The target is a PadR family transcriptional regulator from Planococcaceae.

Target sequence: MERSAMDGWPGDLRSGVLALAVLSQLKEPRNSANLIRILEQRGLLENFGTLAPMLRQLEKQKLLLGDWDGARDGPQKYYTLSEKGADTFSQMTEEWRKVAEELQKLIEGDGSDDID

Starting minibinder: SELEELRAANAEDEAEDAGASPAERLFRLIRRQLRLFGYIHAMVFDVPFDQARVDRAVARIRQ

All structures and binding changes described here are computed predictions, not experimental observations.

Problem. The first variant changes L to Y at position 3, F to Y at 37 and H to N at 41. Binder L3 touches target Q91, F37 rests against target L13, G16, V17 and W96, and H41 meets target D12 and hydrogen-bonds to S15. How does it fare?

Solution. It is predicted to bind far more weakly, with no reliable placement on the target. A hydroxyl may suit position 37's nonpolar surroundings poorly, but no substitution is isolated. The starting design remains the parent, the best design so far, on which variants are built.

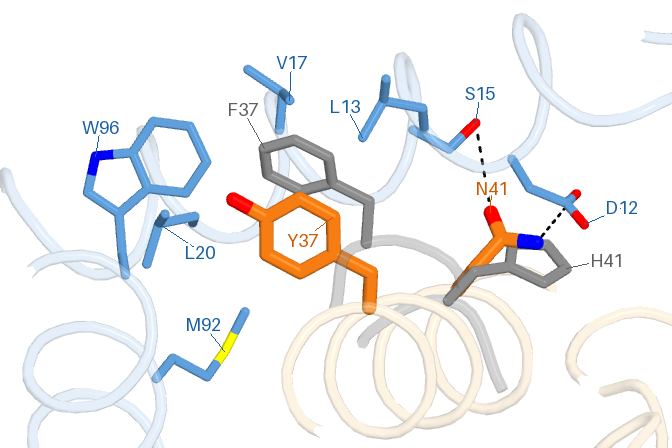
F to Y at 37 and H to N at 41 near target L13, S15 and W96, with old side chains gray, new ones orange and target residues blue. Only one of the repeated predictions is pictured each time, with dashes for its possible hydrogen bonds; the text follows the consensus of the predictions, so the two can differ.

Problem. What if the same residues, facing target L13, W96 and S15, instead change from F to H at position 37 and H to K at 41?

Solution. The modelled interaction gets much weaker, and the binder's position is again uncertain. Polarity at 37 or loss of the ring at 41 could be responsible.

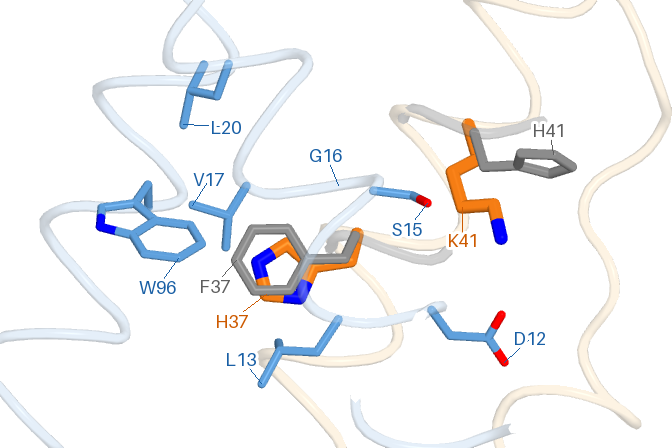
F to H at 37 and H to K at 41 near target D12, L13, S15 and W96.

Problem. Binder A18 lies in a loop without lasting target contact, while R32 in helix 2 touches target V99. What follows from A to E at position 18 and R to M at 32?

Solution. The pair is computed to be favorable, making this the parent. Binder E18 makes no lasting contact, M32 touches target V99, and binder Q33 gains a hydrogen bond to the backbone of target W96. Methionine plausibly suits nonpolar valine better, though either substitution could contribute.

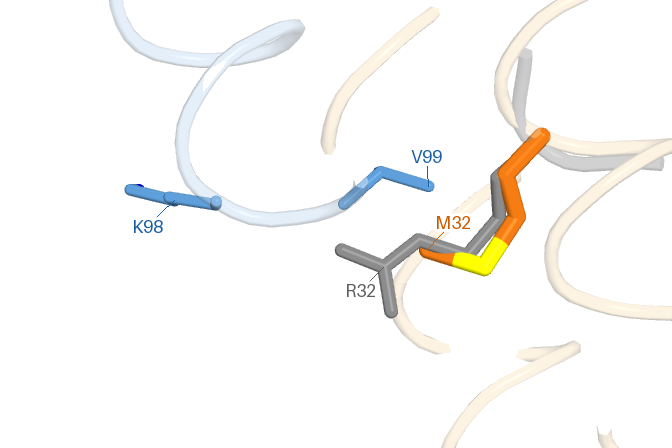
R to M at 32 beside target K98 and V99.

Problem. Binder R25 grazes target L106, and L29 lies against target V99, E102 and L103. What do R to Y at position 25 and L to P at 29 do?

Solution. They are predicted to destabilize the complex greatly, leaving no dependable binding arrangement. Proline, which lacks a backbone amide hydrogen, probably disrupts helix 2, although tyrosine's share is unknown.

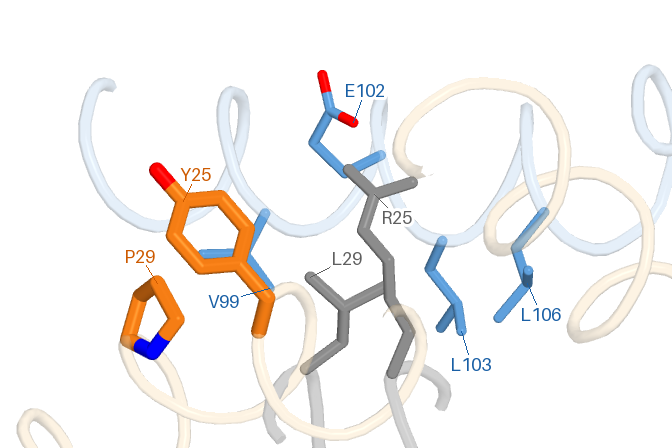
R to Y at 25 and L to P at 29, overlaid on the parent's pose, near target V99, E102, L103 and L106.

Problem. Binder Q33 touches target V99 and hydrogen-bonds to W96, while M43 meets target T88. How do Q to F at position 33 and M to Y at 43 compare?

Solution. The variant is predicted to bind more weakly. Both rings keep the old neighbors, with F33 also reaching target L13 and Y43 target L63. The added packing may not repay the lost hydrogen bond.

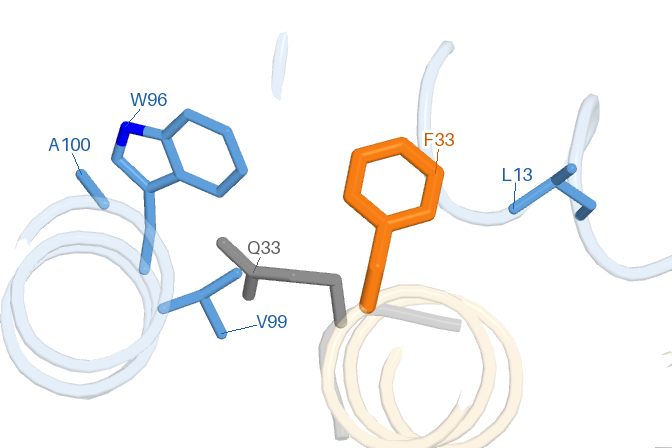
Q to F at 33 among target L13, W96 and V99.

Problem. Binder F45, late in helix 2, leans on target M54 and Q57. What is the effect of F to V at position 45 alone?

Solution. It is computed to be highly unfavorable, and no convincing complex emerges. Valine is probably too short to replace the ring's packing.

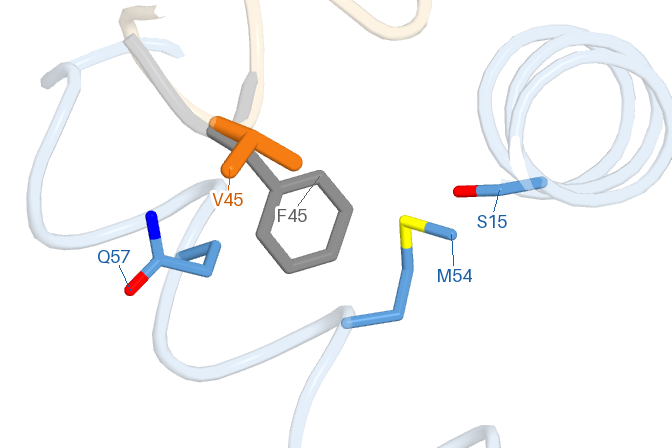
F to V at 45 near target S15, M54 and Q57.

Problem. Binder Q33 bonds to target W96, F45 touches target M54 and Q57, and R53 forms a salt bridge with target D12. What happens with Q to L at position 33, F to Y at 45 and R to F at 53?

Solution. The modelled interaction gets weaker. Binder L33 keeps its packing without the hydrogen bond, Y45 loses target M54, and F53 trades the salt bridge for contact with target L13. Any of these could matter.

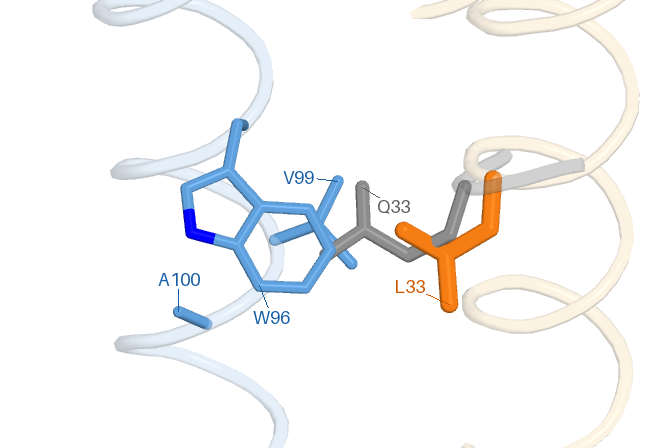
Q to L at 33 beside target W96, V99 and A100.

Problem. Binder R7 in helix 1 forms a salt bridge with target E95, and L36 touches target M92 and W96. What comes of R to T at position 7 and L to F at 36?

Solution. Much weaker binding is predicted. Binder T7 hydrogen-bonds to target E95 and F36 adds target L20, but the salt bridge and binder Q33's hydrogen bond disappear. Lost charge pairing or crowding by the ring may be the cause.

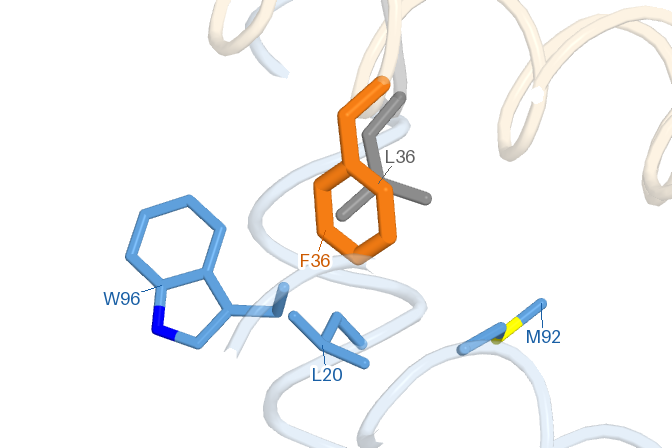
L to F at 36 among target L20, M92 and W96.

Problem. Binder R53 in helix 3 touches target P10 and pairs with D12's charge. How does R to S at position 53 fare?

Solution. This variant is predicted to bind more tightly and becomes the parent. Serine still touches target P10 and hydrogen-bonds to D12. A small polar group may fit here more easily than long, flexible arginine.

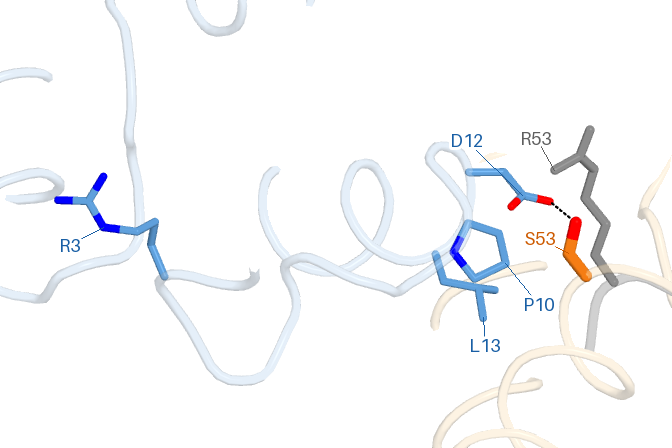
R to S at 53 near target P10, D12 and L13.

Problem. Binder R60 only brushes target G8. What does R to V at position 60 do?

Solution. The modelled interaction is essentially unchanged, so the parent stays. Valine makes no lasting contact, suggesting that this peripheral position contributes little.

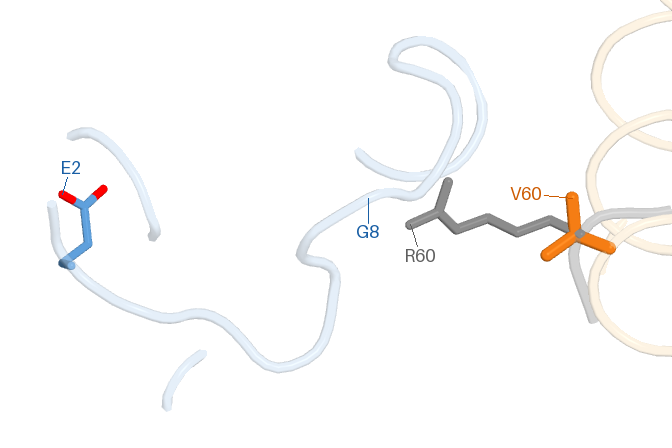
R to V at 60 near target E2 and G8.

Problem. Binder G38 in helix 2 lightly contacts target L13. What follows from G to Y at position 38?

Solution. The substitution is computed to be unfavorable. Tyrosine lies against target D12 and L13, but binder F37 loses its packing with target G16, and binder H41 with target S15. The added bulk seems to displace its neighbors.

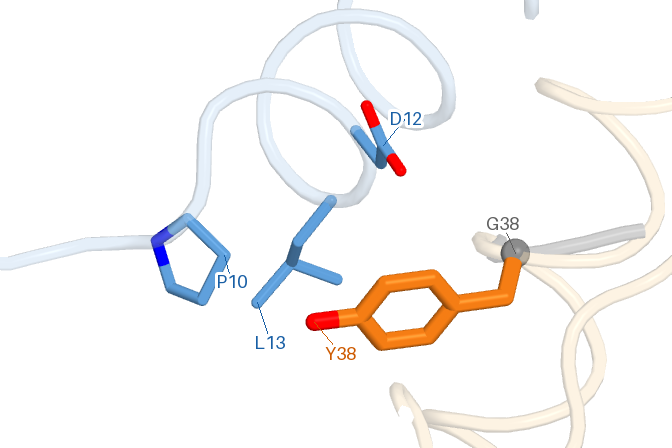
G to Y at 38 beside target P10, D12 and L13.

Problem. Binder S53 touches target P10 and hydrogen-bonds to D12. What about S to F at position 53?

Solution. It is predicted to destabilize the complex greatly. The ring spreads over target G8, W9, P10 and D12 but cannot make serine's hydrogen bond. Covering a charged aspartate with a nonpolar ring may be costly.

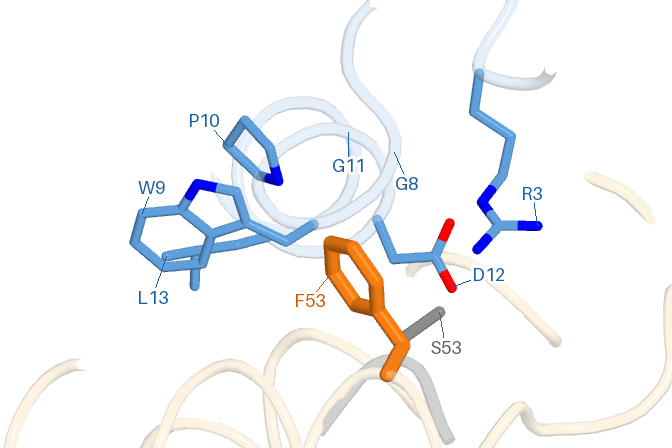
S to F at 53 near target G8, W9, P10 and D12.

Problem. Binder M43 rests on target T88 and M92, Q51 has no lasting contact, and R60 grazes target G8. How do M to L at position 43, Q to E at 51 and R to V at 60 fare?

Solution. The modelled interaction gets stronger, and all three are carried forward. Binder L43 skims target Q61, L63 and T88, E51 stays free, and V60 brushes target D7, G8 and W9. Binder A57 now meets target W9, so helix 3 may sit better, but no single substitution can be credited.

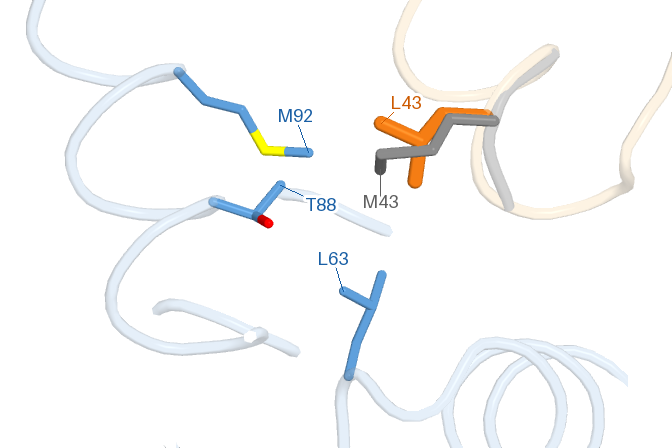
M to L at 43 near target L63, T88 and M92.

Problem. Binder Q33 bonds to target W96's backbone, and L43 skims target Q61, L63 and T88. What results from Q to R at position 33 and L to M at 43?

Solution. The variant is predicted to bind more weakly. Binder M43 again rests on target T88 and M92, while R33 touches target W96 and V99 without the hydrogen bond. That loss may matter, as may methionine's return.

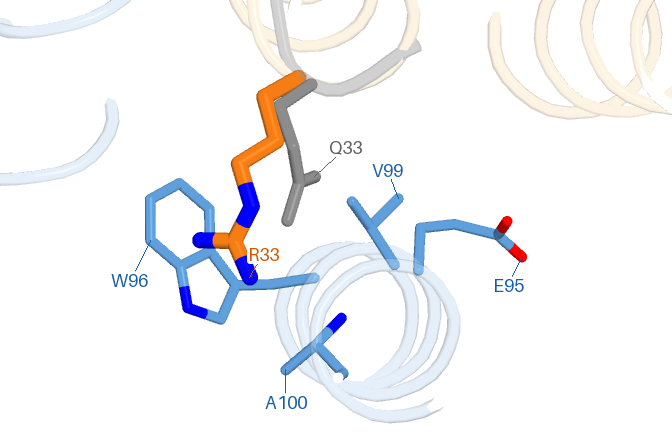
Q to R at 33 near target E95, W96 and V99.

Problem. Binder F45 contacts target M54 and Q57, V54 grazes target L13, and I61 touches target W9. What happens with F to M at position 45, V to R at 54 and I to L at 61?

Solution. The combination is computed to be very unfavorable, with no trustworthy bound structure. Losing the ring at 45 is a likely contributor, given the valine result.

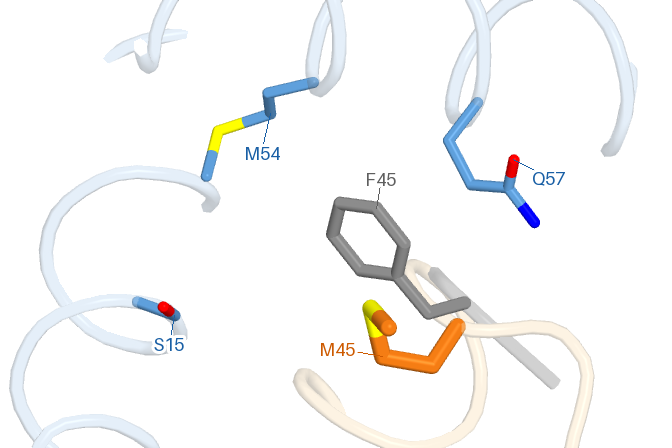
F to M at 45 near target S15, M54 and Q57.

Problem. Binder loop residue A20 has no lasting contact, M32 meets target V99, and L43 skims target T88. What do A to L at position 20, M to R at 32 and L to M at 43 do?

Solution. Together they are predicted to destabilize the complex. Binder L20 stays free, R32 touches target V99, and M43 meets target T88 and M92. Binder R56 and A57 lose target P10 and W9 respectively, perhaps because the reversions shift helix 3.

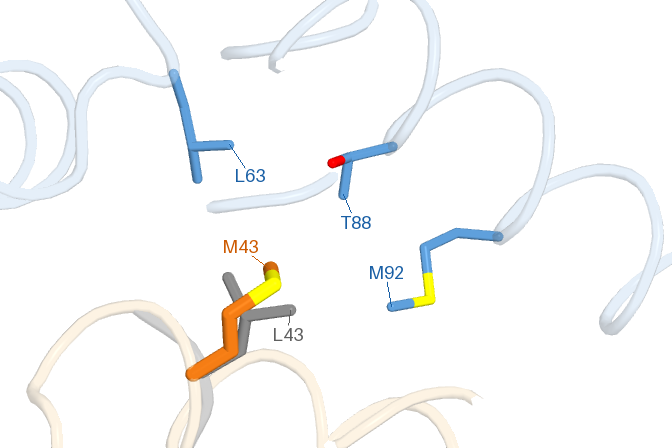
L to M at 43 beside target L63, T88 and M92.

Problem. Binder R25 touches target L106, and H41 hydrogen-bonds to target S15. What follows from R to K at position 25 and H to F at 41?

Solution. The modelled interaction gets weaker. Binder K25 keeps target L106, and F41 touches target D12 and S15. Its inability to hydrogen-bond is a plausible cause, though not isolated.

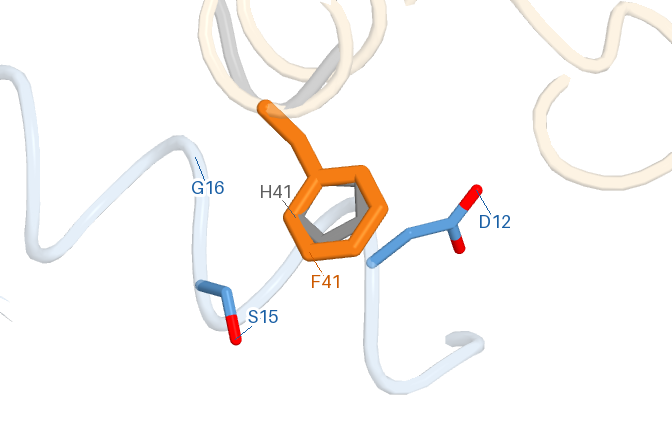
H to F at 41 near target D12, S15 and G16.

The best design is the last parent, predicted to bind far more tightly than the start through a confidently modelled interface. It carries A to E at position 18, R to M at 32, M to L at 43, Q to E at 51, R to S at 53 and R to V at 60.

Final sequence: SELEELRAANAEDEAEDEGASPAERLFRLIRMQLRLFGYIHALVFDVPFDEASVDRAVAVIRQ

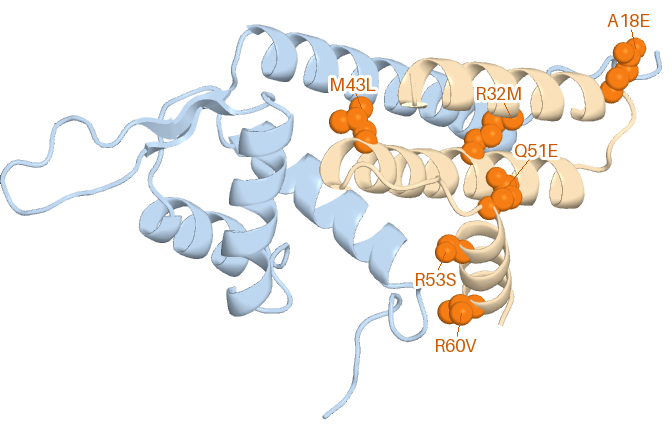
The final complex, with the target pale blue, the binder pale orange and side chains that differ from the start as orange spheres.

The predictions favor a largely nonpolar helix 2: binder L29 and M32 against target V99, L36 and F37 against target W96, and phenylalanine at 45 against target M54 and Q57. Leucine at 43 accompanies the best result, as does helix 3 packing against target W9. Favored designs also keep specific polar links: binder R7 to target E95, Q33 to target W96's backbone, H41 to target S15, and small S53 to target D12.

Single substitutions argue against valine at 45 and aromatic bulk at 38 or 53. Combined ones suggest avoiding proline at 29, polar rings at 37, and replacement of Q33 or H41. Extra packing that costs these polar links tends to weaken predicted binding.